Designing a minibinder against an F-93 winged-helix protein

This site on the F-93 winged-helix domain-containing protein poses a problem of mixed chemistry. Its helices and loops place hydrophobic side chains among acidic and other polar groups, and a binder has to cover the former without leaving the latter short of water or hydrogen-bond partners. All structures and binding outcomes here are computed, not measured.

Target sequence: MKSNFLTNHALVIRAIYLHQGCNVNEALKYSGLAPNTFYKVKVELVEDGFVEEKEIQEGKIKKKKLYLTNKGKDVAQGLLCLMDALEKAGEAITEA

Starting binder, 75 residues: MSEEKLKKLEEEHKNLVKEFENRKKRITKYPVSKSFEKSLKKWFESQEKQLEENKKLIELLKKKLEEEKKKKKNQ

A model of the two together, with the target as the first chain:
């Protein structure tokens, strides 16, 4: 299964890539990871410059929203989208 | 199997190889934690394996088309 093949970093990147601007709890849910694992990976990705946390004031409450940086989008496109394209190309060649 | 279809598959493969190499070169320059570096290496290895398999499949198609050409010449 593709999700079992993906590393923890790929799962977090994919969650945010598909749901840019989601809050932290949404990203945790979308990643399918245990909370401790998710938070460790998220911190690494933020520190490495692939994920951006933006605080947005909504009334009296500050909310954190998650975005991929340009580096994060580059990684997501290259590692998730390109792999899908490679697999589809292999299927087309096999079916020929 | 037409020569036109084979040529399109080869062109797509060439484009995917070029895209892969360009992104790998760019991404490996990004500073990353050691755990993320291990993740990236696994992802690159998986993509390299798929590219190699696709190349082998294209070579088989080339041999099949070449054999079909020999049959037509012998008729």
């Amino acid at each position: 299964m593709k999700s079992n093949f993906l590393t923890n970093h790929a799962l977090v990147i994919r969650a945010i890539y598909l749901h840019q601007g989601c809050n932290v709890n949404e990203a945790l849910k979308y990643s399918g990871l245990a909370p401790n694992t998710f938070y460790k990976v998220k911190v690494e990705l933020v520190e490495d410059g692939f994920v951006e946390e933006k605080e947005i004031q909504e009334g009296k409450i500050k909310k954190k929203k998650l975005y991929l940086t340009n580096k994060g989008k580059d990684v997501a496109q290259g590692l998730l989208c390109l792999m899908d394209a490679l697999e589809k190309a292999g299927e087309a060649i096999t079916e020929a | 199997m037409s020569e036109e279809k084979l040529k399109k598959l080869e062109e797509e493969h060439k484009n995917l190889v070029k895209e892969f190499e360009n992104r790998k070169k760019r991404i490996t320059k990004y500073p990353v934690s050691k755990s993320f570096e291990k993740s990236l290496k696994k992802w690159f290895e998986s993509q390299e394996k798929q590219l190699e398999e696709n190349k082998k499949l294209i070579e088989l198609l080339k041999k099949k088309l070449e054999e079909e050409k020999k049959k037509k010449k012998n008729q």

The binder meets the target with two helices and their connecting loop. Each mutant is built on the current lead, initially this starting design, and compared with it.

Once V32A is introduced into the binder's loop, the predicted interaction stays about the same. Alanine touches target F50 as valine does, suggesting that the extra methyl groups add little. The current lead keeps V32.

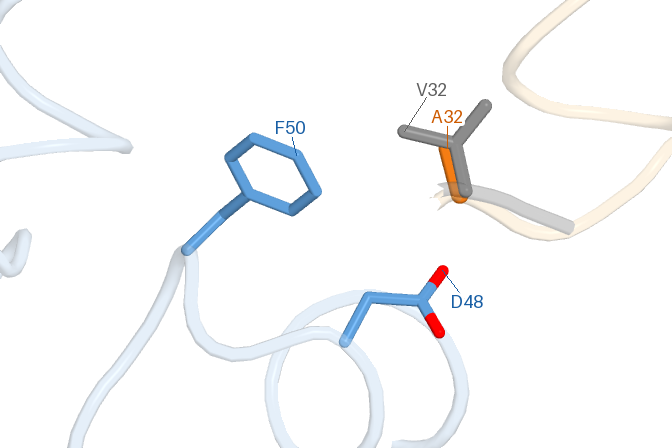
V32A beside target D48 and F50, with the old side chain gray, the new one orange and target residues blue. Only one of the repeated predictions is pictured each time, with dashes for its possible hydrogen bonds; the text goes by what most predictions agree on, which may be fewer bonds.

I27M+F36Y, in helices 1 and 2 respectively, is evaluated for binding, and the prediction is strongly unfavorable. In the current lead, I27 touches target V75, while F36 nestles among target H9, I13, L45 and F50. The mutant cannot be placed reliably and is dropped. Burying a tyrosine hydroxyl may be costly, but the methionine could also be responsible.

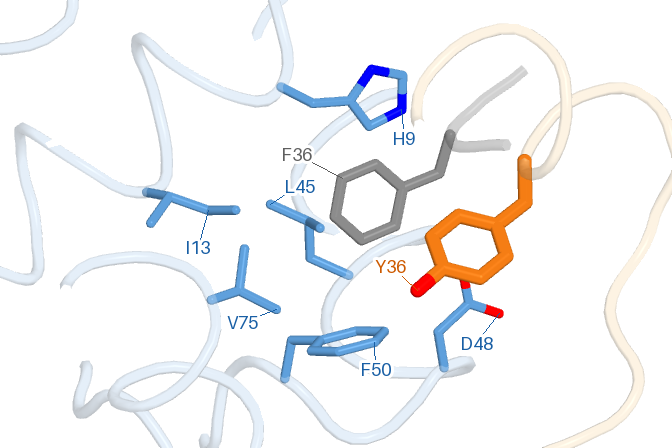
F36Y laid onto the earlier design's pose, among target H9, I13, L45 and F50.

With one mutation in each helix, E12M+S46E strengthens predicted binding. E12 only grazes target A89, whereas methionine lies against A89 and I93, a nonpolar patch that should suit it better. Position 46 exchanges a glancing contact with target M83 for packing against target F5. Either could supply the gain, and both enter the current lead.

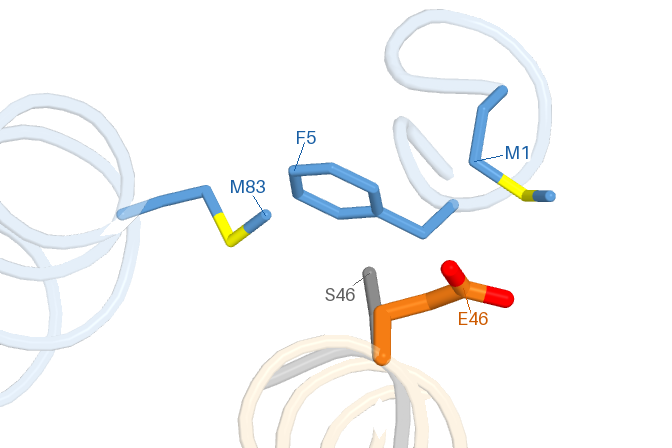
S46E with target M1, F5 and M83.

S39D+E46S, both in helix 2, weakens modelled binding. Aspartate keeps serine's hydrogen bond to target T7 and adds bonds to target H9, but restoring S46 gives up target F5. That loss may outweigh the new bonds, or aspartate may carry its own cost. Neither mutation is kept.

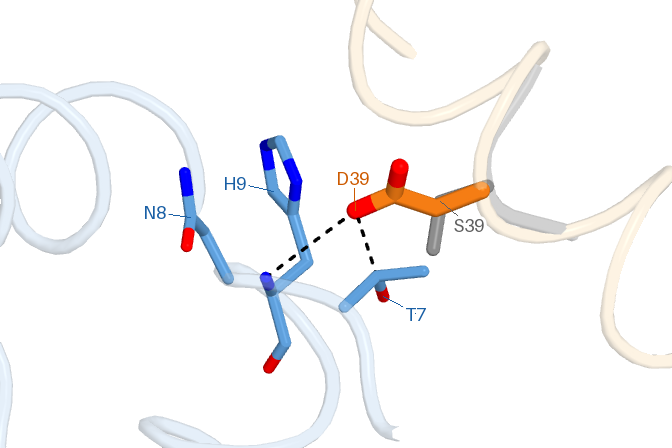
S39D with target T7, N8 and H9.

If R23Q were made in helix 1, binding would be expected to suffer. Arginine forms a salt bridge with target D74, hydrogen-bonds to its backbone and lies along target Q77 and G78. Glutamine touches target L82 instead, and binder S39 loses its bond to target T7. Arginine's reach, its charge or both seem useful, so R23 stays.

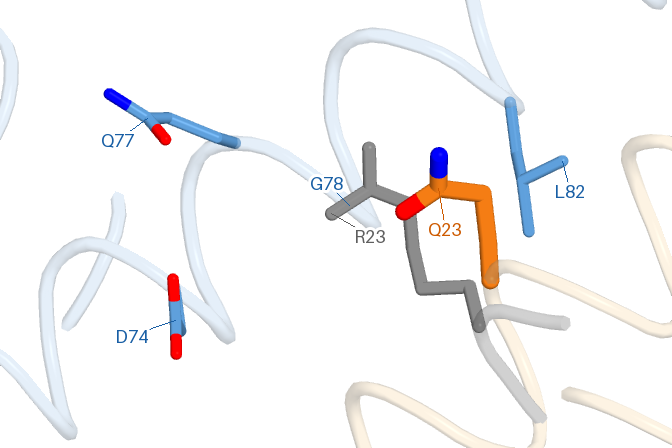
R23Q with target D74, Q77, G78 and L82.

Once F36G is introduced into helix 2, the computed interaction weakens sharply, leaving no dependable bound structure. Glycine removes the ring that sits among target H9, I13, L45 and F50, and may also loosen the helix. This single mutation points to F36 as an anchor, and the current lead retains the ring.

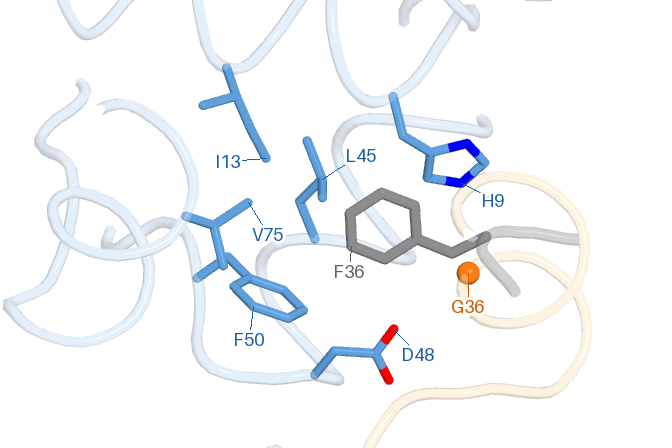
F36G with target H9, I13, L45 and F50.

M12F+L40M, spanning both helices, is assessed, and the predicted effect on binding is very unfavorable. Beforehand, M12 rests on target A89 and I93, and L40 just brushes target V75. A rigid ring may fit poorly where methionine can bend, but the mutant's placement is too uncertain for contacts to identify the cause. Both mutations are discarded.

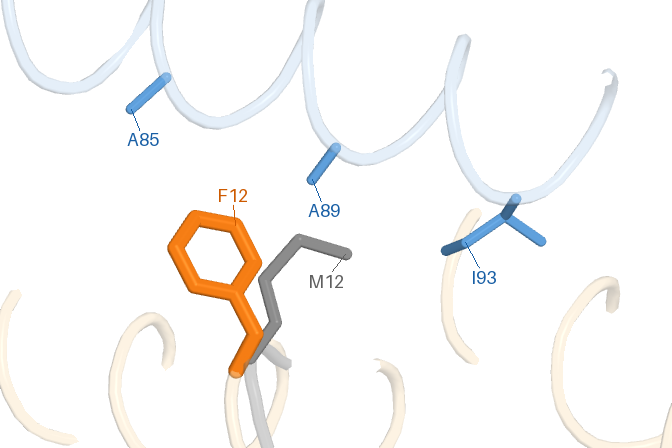
M12F with target A85, A89 and I93.

On neighboring turns of helix 2, W43F+Q47F strengthens predicted binding. Tryptophan contacts target A10, V75 and L79, while the smaller F43 reaches target F5, L6, L79 and M83. F47 keeps glutamine's contacts with target L82 and L86 but loses M83 and a hydrogen bond to the G78 backbone. Nonpolar rings plausibly suit this greasy surface, though their separate contributions are unknown. The pair joins the current lead even though binder R23 loses its salt bridge to target D74.

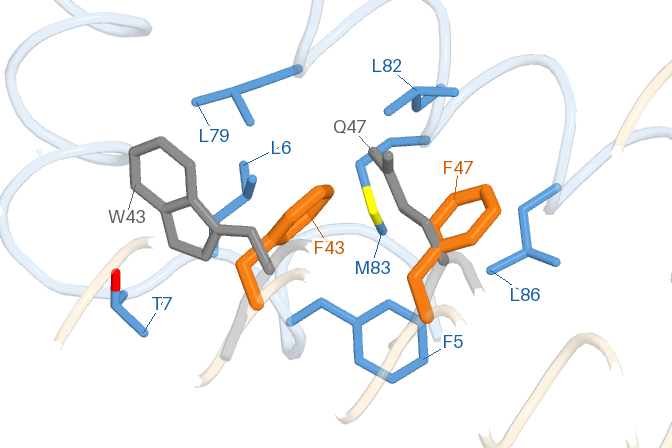
W43F+Q47F with target F5, L6, L79, L82, M83 and L86.

S39E, in helix 2, improves computed binding. Glutamate preserves the hydrogen bond to target T7, adds bonds to the side chain and backbone of target H9, and lies along T7, N8 and H9. An acid often suits the start of a helix, where backbone NH groups need partners. Aspartate makes similar bonds, but its pairing with E46S prevents a clean comparison. E39 is carried forward.

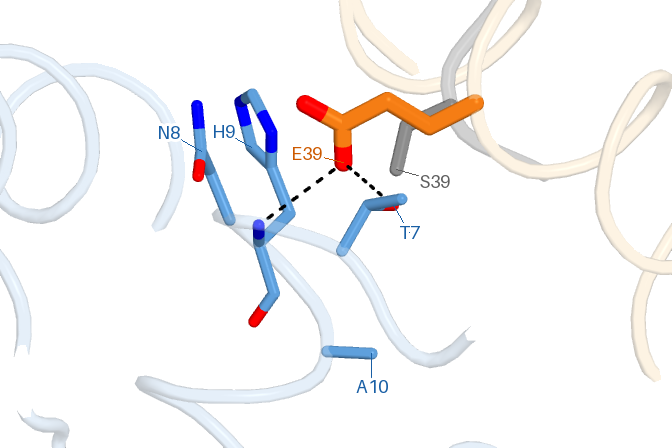
S39E with target T7, N8, H9 and A10.

If F36M+E46I were made in helix 2, binding would be expected to fall steeply. Methionine still meets target H9, L45 and F50 but misses I13, while isoleucine maintains the contact with target F5. Poorer filling of the F36 pocket would agree with the glycine result, although E46I may contribute. The current lead is unchanged.

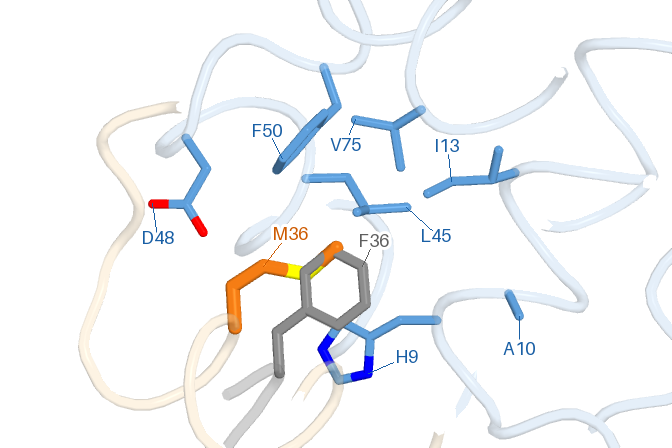
F36M with target H9, I13, L45 and F50.

Once E46S+F47Q restores two starting residues in helix 2, the predicted interaction becomes much weaker. Serine has no stable target contact, and glutamine keeps only L86 of the ring's target partners F5, L82 and L86. Binder F43 also slips off target F5 and L6, suggesting that these positions work as a cluster. The current lead keeps E46 and F47.

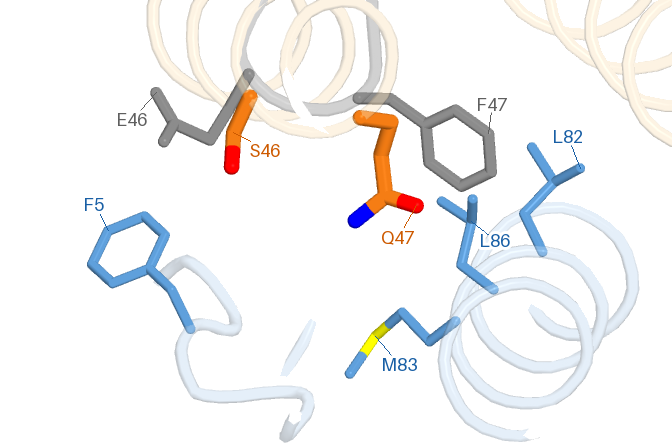
E46S+F47Q with target F5, L82, M83 and L86.

M1R+F43A, at the binder's N terminus and in helix 2, is evaluated, and the binding prediction is strongly unfavorable. Arginine loses methionine's contact with target A96. Alanine merely skims target F5 and T7, where the ring covers target F5, L6, L79, L82 and M83. That lost packing is the likelier cause, though it is not tested alone. Neither mutation is adopted.

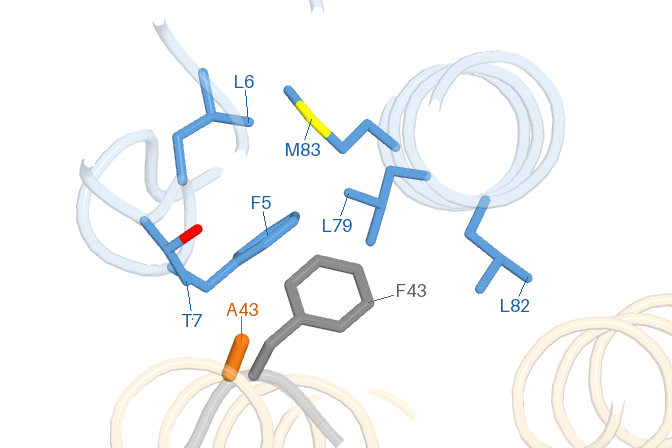
F43A with target F5, L6, L79, L82 and M83.

Placing an acid in each helix, R23E+N54E greatly weakens modelled binding and is set aside. Direct contacts do not explain this, since position 23 still touches target G78, C81 and L82, and position 54 target I93. Elsewhere, binder R26 loses its salt bridge to target D74, and binder M12 and L16 lose some packing. Negative charge beside these nonpolar patches may be the problem.

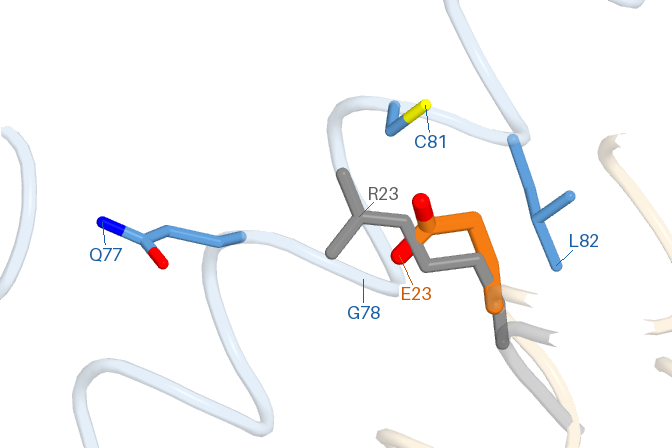
R23E with target Q77, G78, C81 and L82.

E19L+L57R, in helices 1 and 2, improves predicted binding. Leucine settles against target C81 and L82, which glutamate hardly reaches. R57 preserves the contact with target I93 and adds a hydrogen bond to target T94, as a long chain with a polar tip can. Either may account for the gain, and both pass into the current lead.

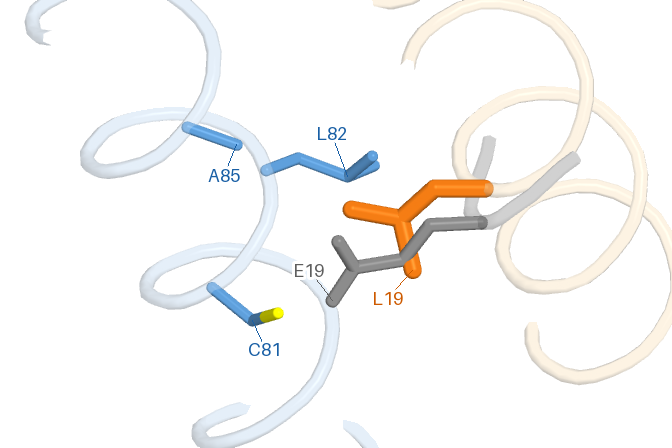
E19L with target C81, L82 and A85.

If M12N+L19M were made in helix 1, binding would be expected to drop sharply. Short, polar asparagine loses the hold on target A89, A92 and I93, while M19 keeps target L82 and trades C81 for A85. Uncovering the patch under position 12 seems the larger cost, but the effects are not separated. M12 and L19 stay.

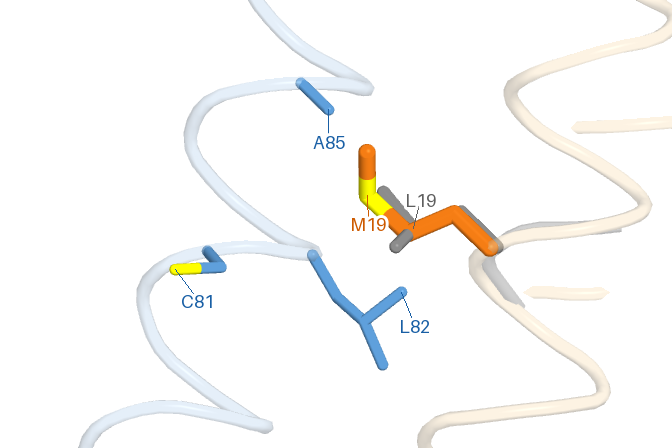
L19M with target C81, L82 and A85.

Once V32I+F47V is introduced into the loop and helix 2, the computed interaction weakens. I32 still touches target F50. V47 retains target F5 and L86 but not L82, so it may be too small to replace the ring, although a cost from I32 is not excluded. Neither is kept.

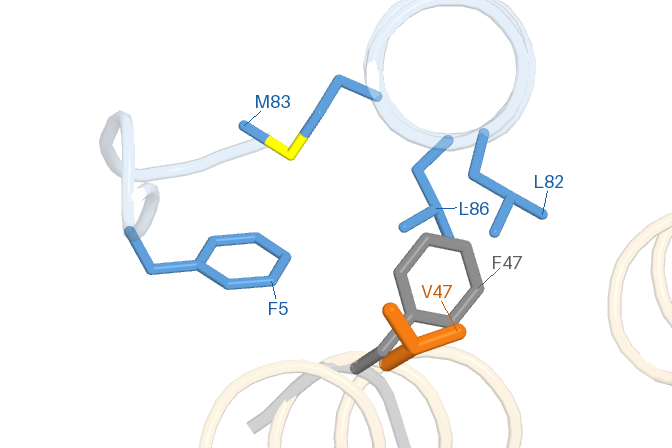
F47V with target F5, L82, M83 and L86.

The best design overall carries E12M+E19L+S39E+W43F+S46E+Q47F+L57R. It is predicted to bind far better than the start, with a confidently modelled interface.

Final sequence: MSEEKLKKLEEMHKNLVKLFENRKKRITKYPVSKSFEKELKKFFEEFEKQLEENKKRIELLKKKLEEEKKKKKNQ

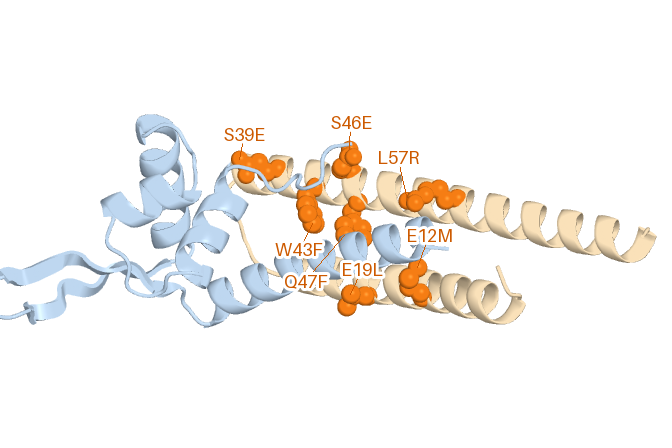
The final complex, with the target pale blue, the binder pale orange and side chains that differ from the start as orange spheres.

The predictions favor a binder with phenylalanine at position 36, among target H9, I13, L45 and F50, and at 43 and 47, over target F5, L6, L79, L82, M83 and L86. Binder M12 and L19 extend this nonpolar cover along the target's C-terminal helix. Among polar residues, they favor E39 against target T7 and H9, and arginine over glutamine at 23, along with E46 beside target F5 and R57 reaching target T94. The preferences at 23, 36 and 39 rest on single mutations, whereas the others come from pairs and are less certain. Position 32 tolerates alanine. The predictions argue against replacing F36, shrinking F43 or F47, placing asparagine or phenylalanine at 12, and putting acids at 23 and 54 together.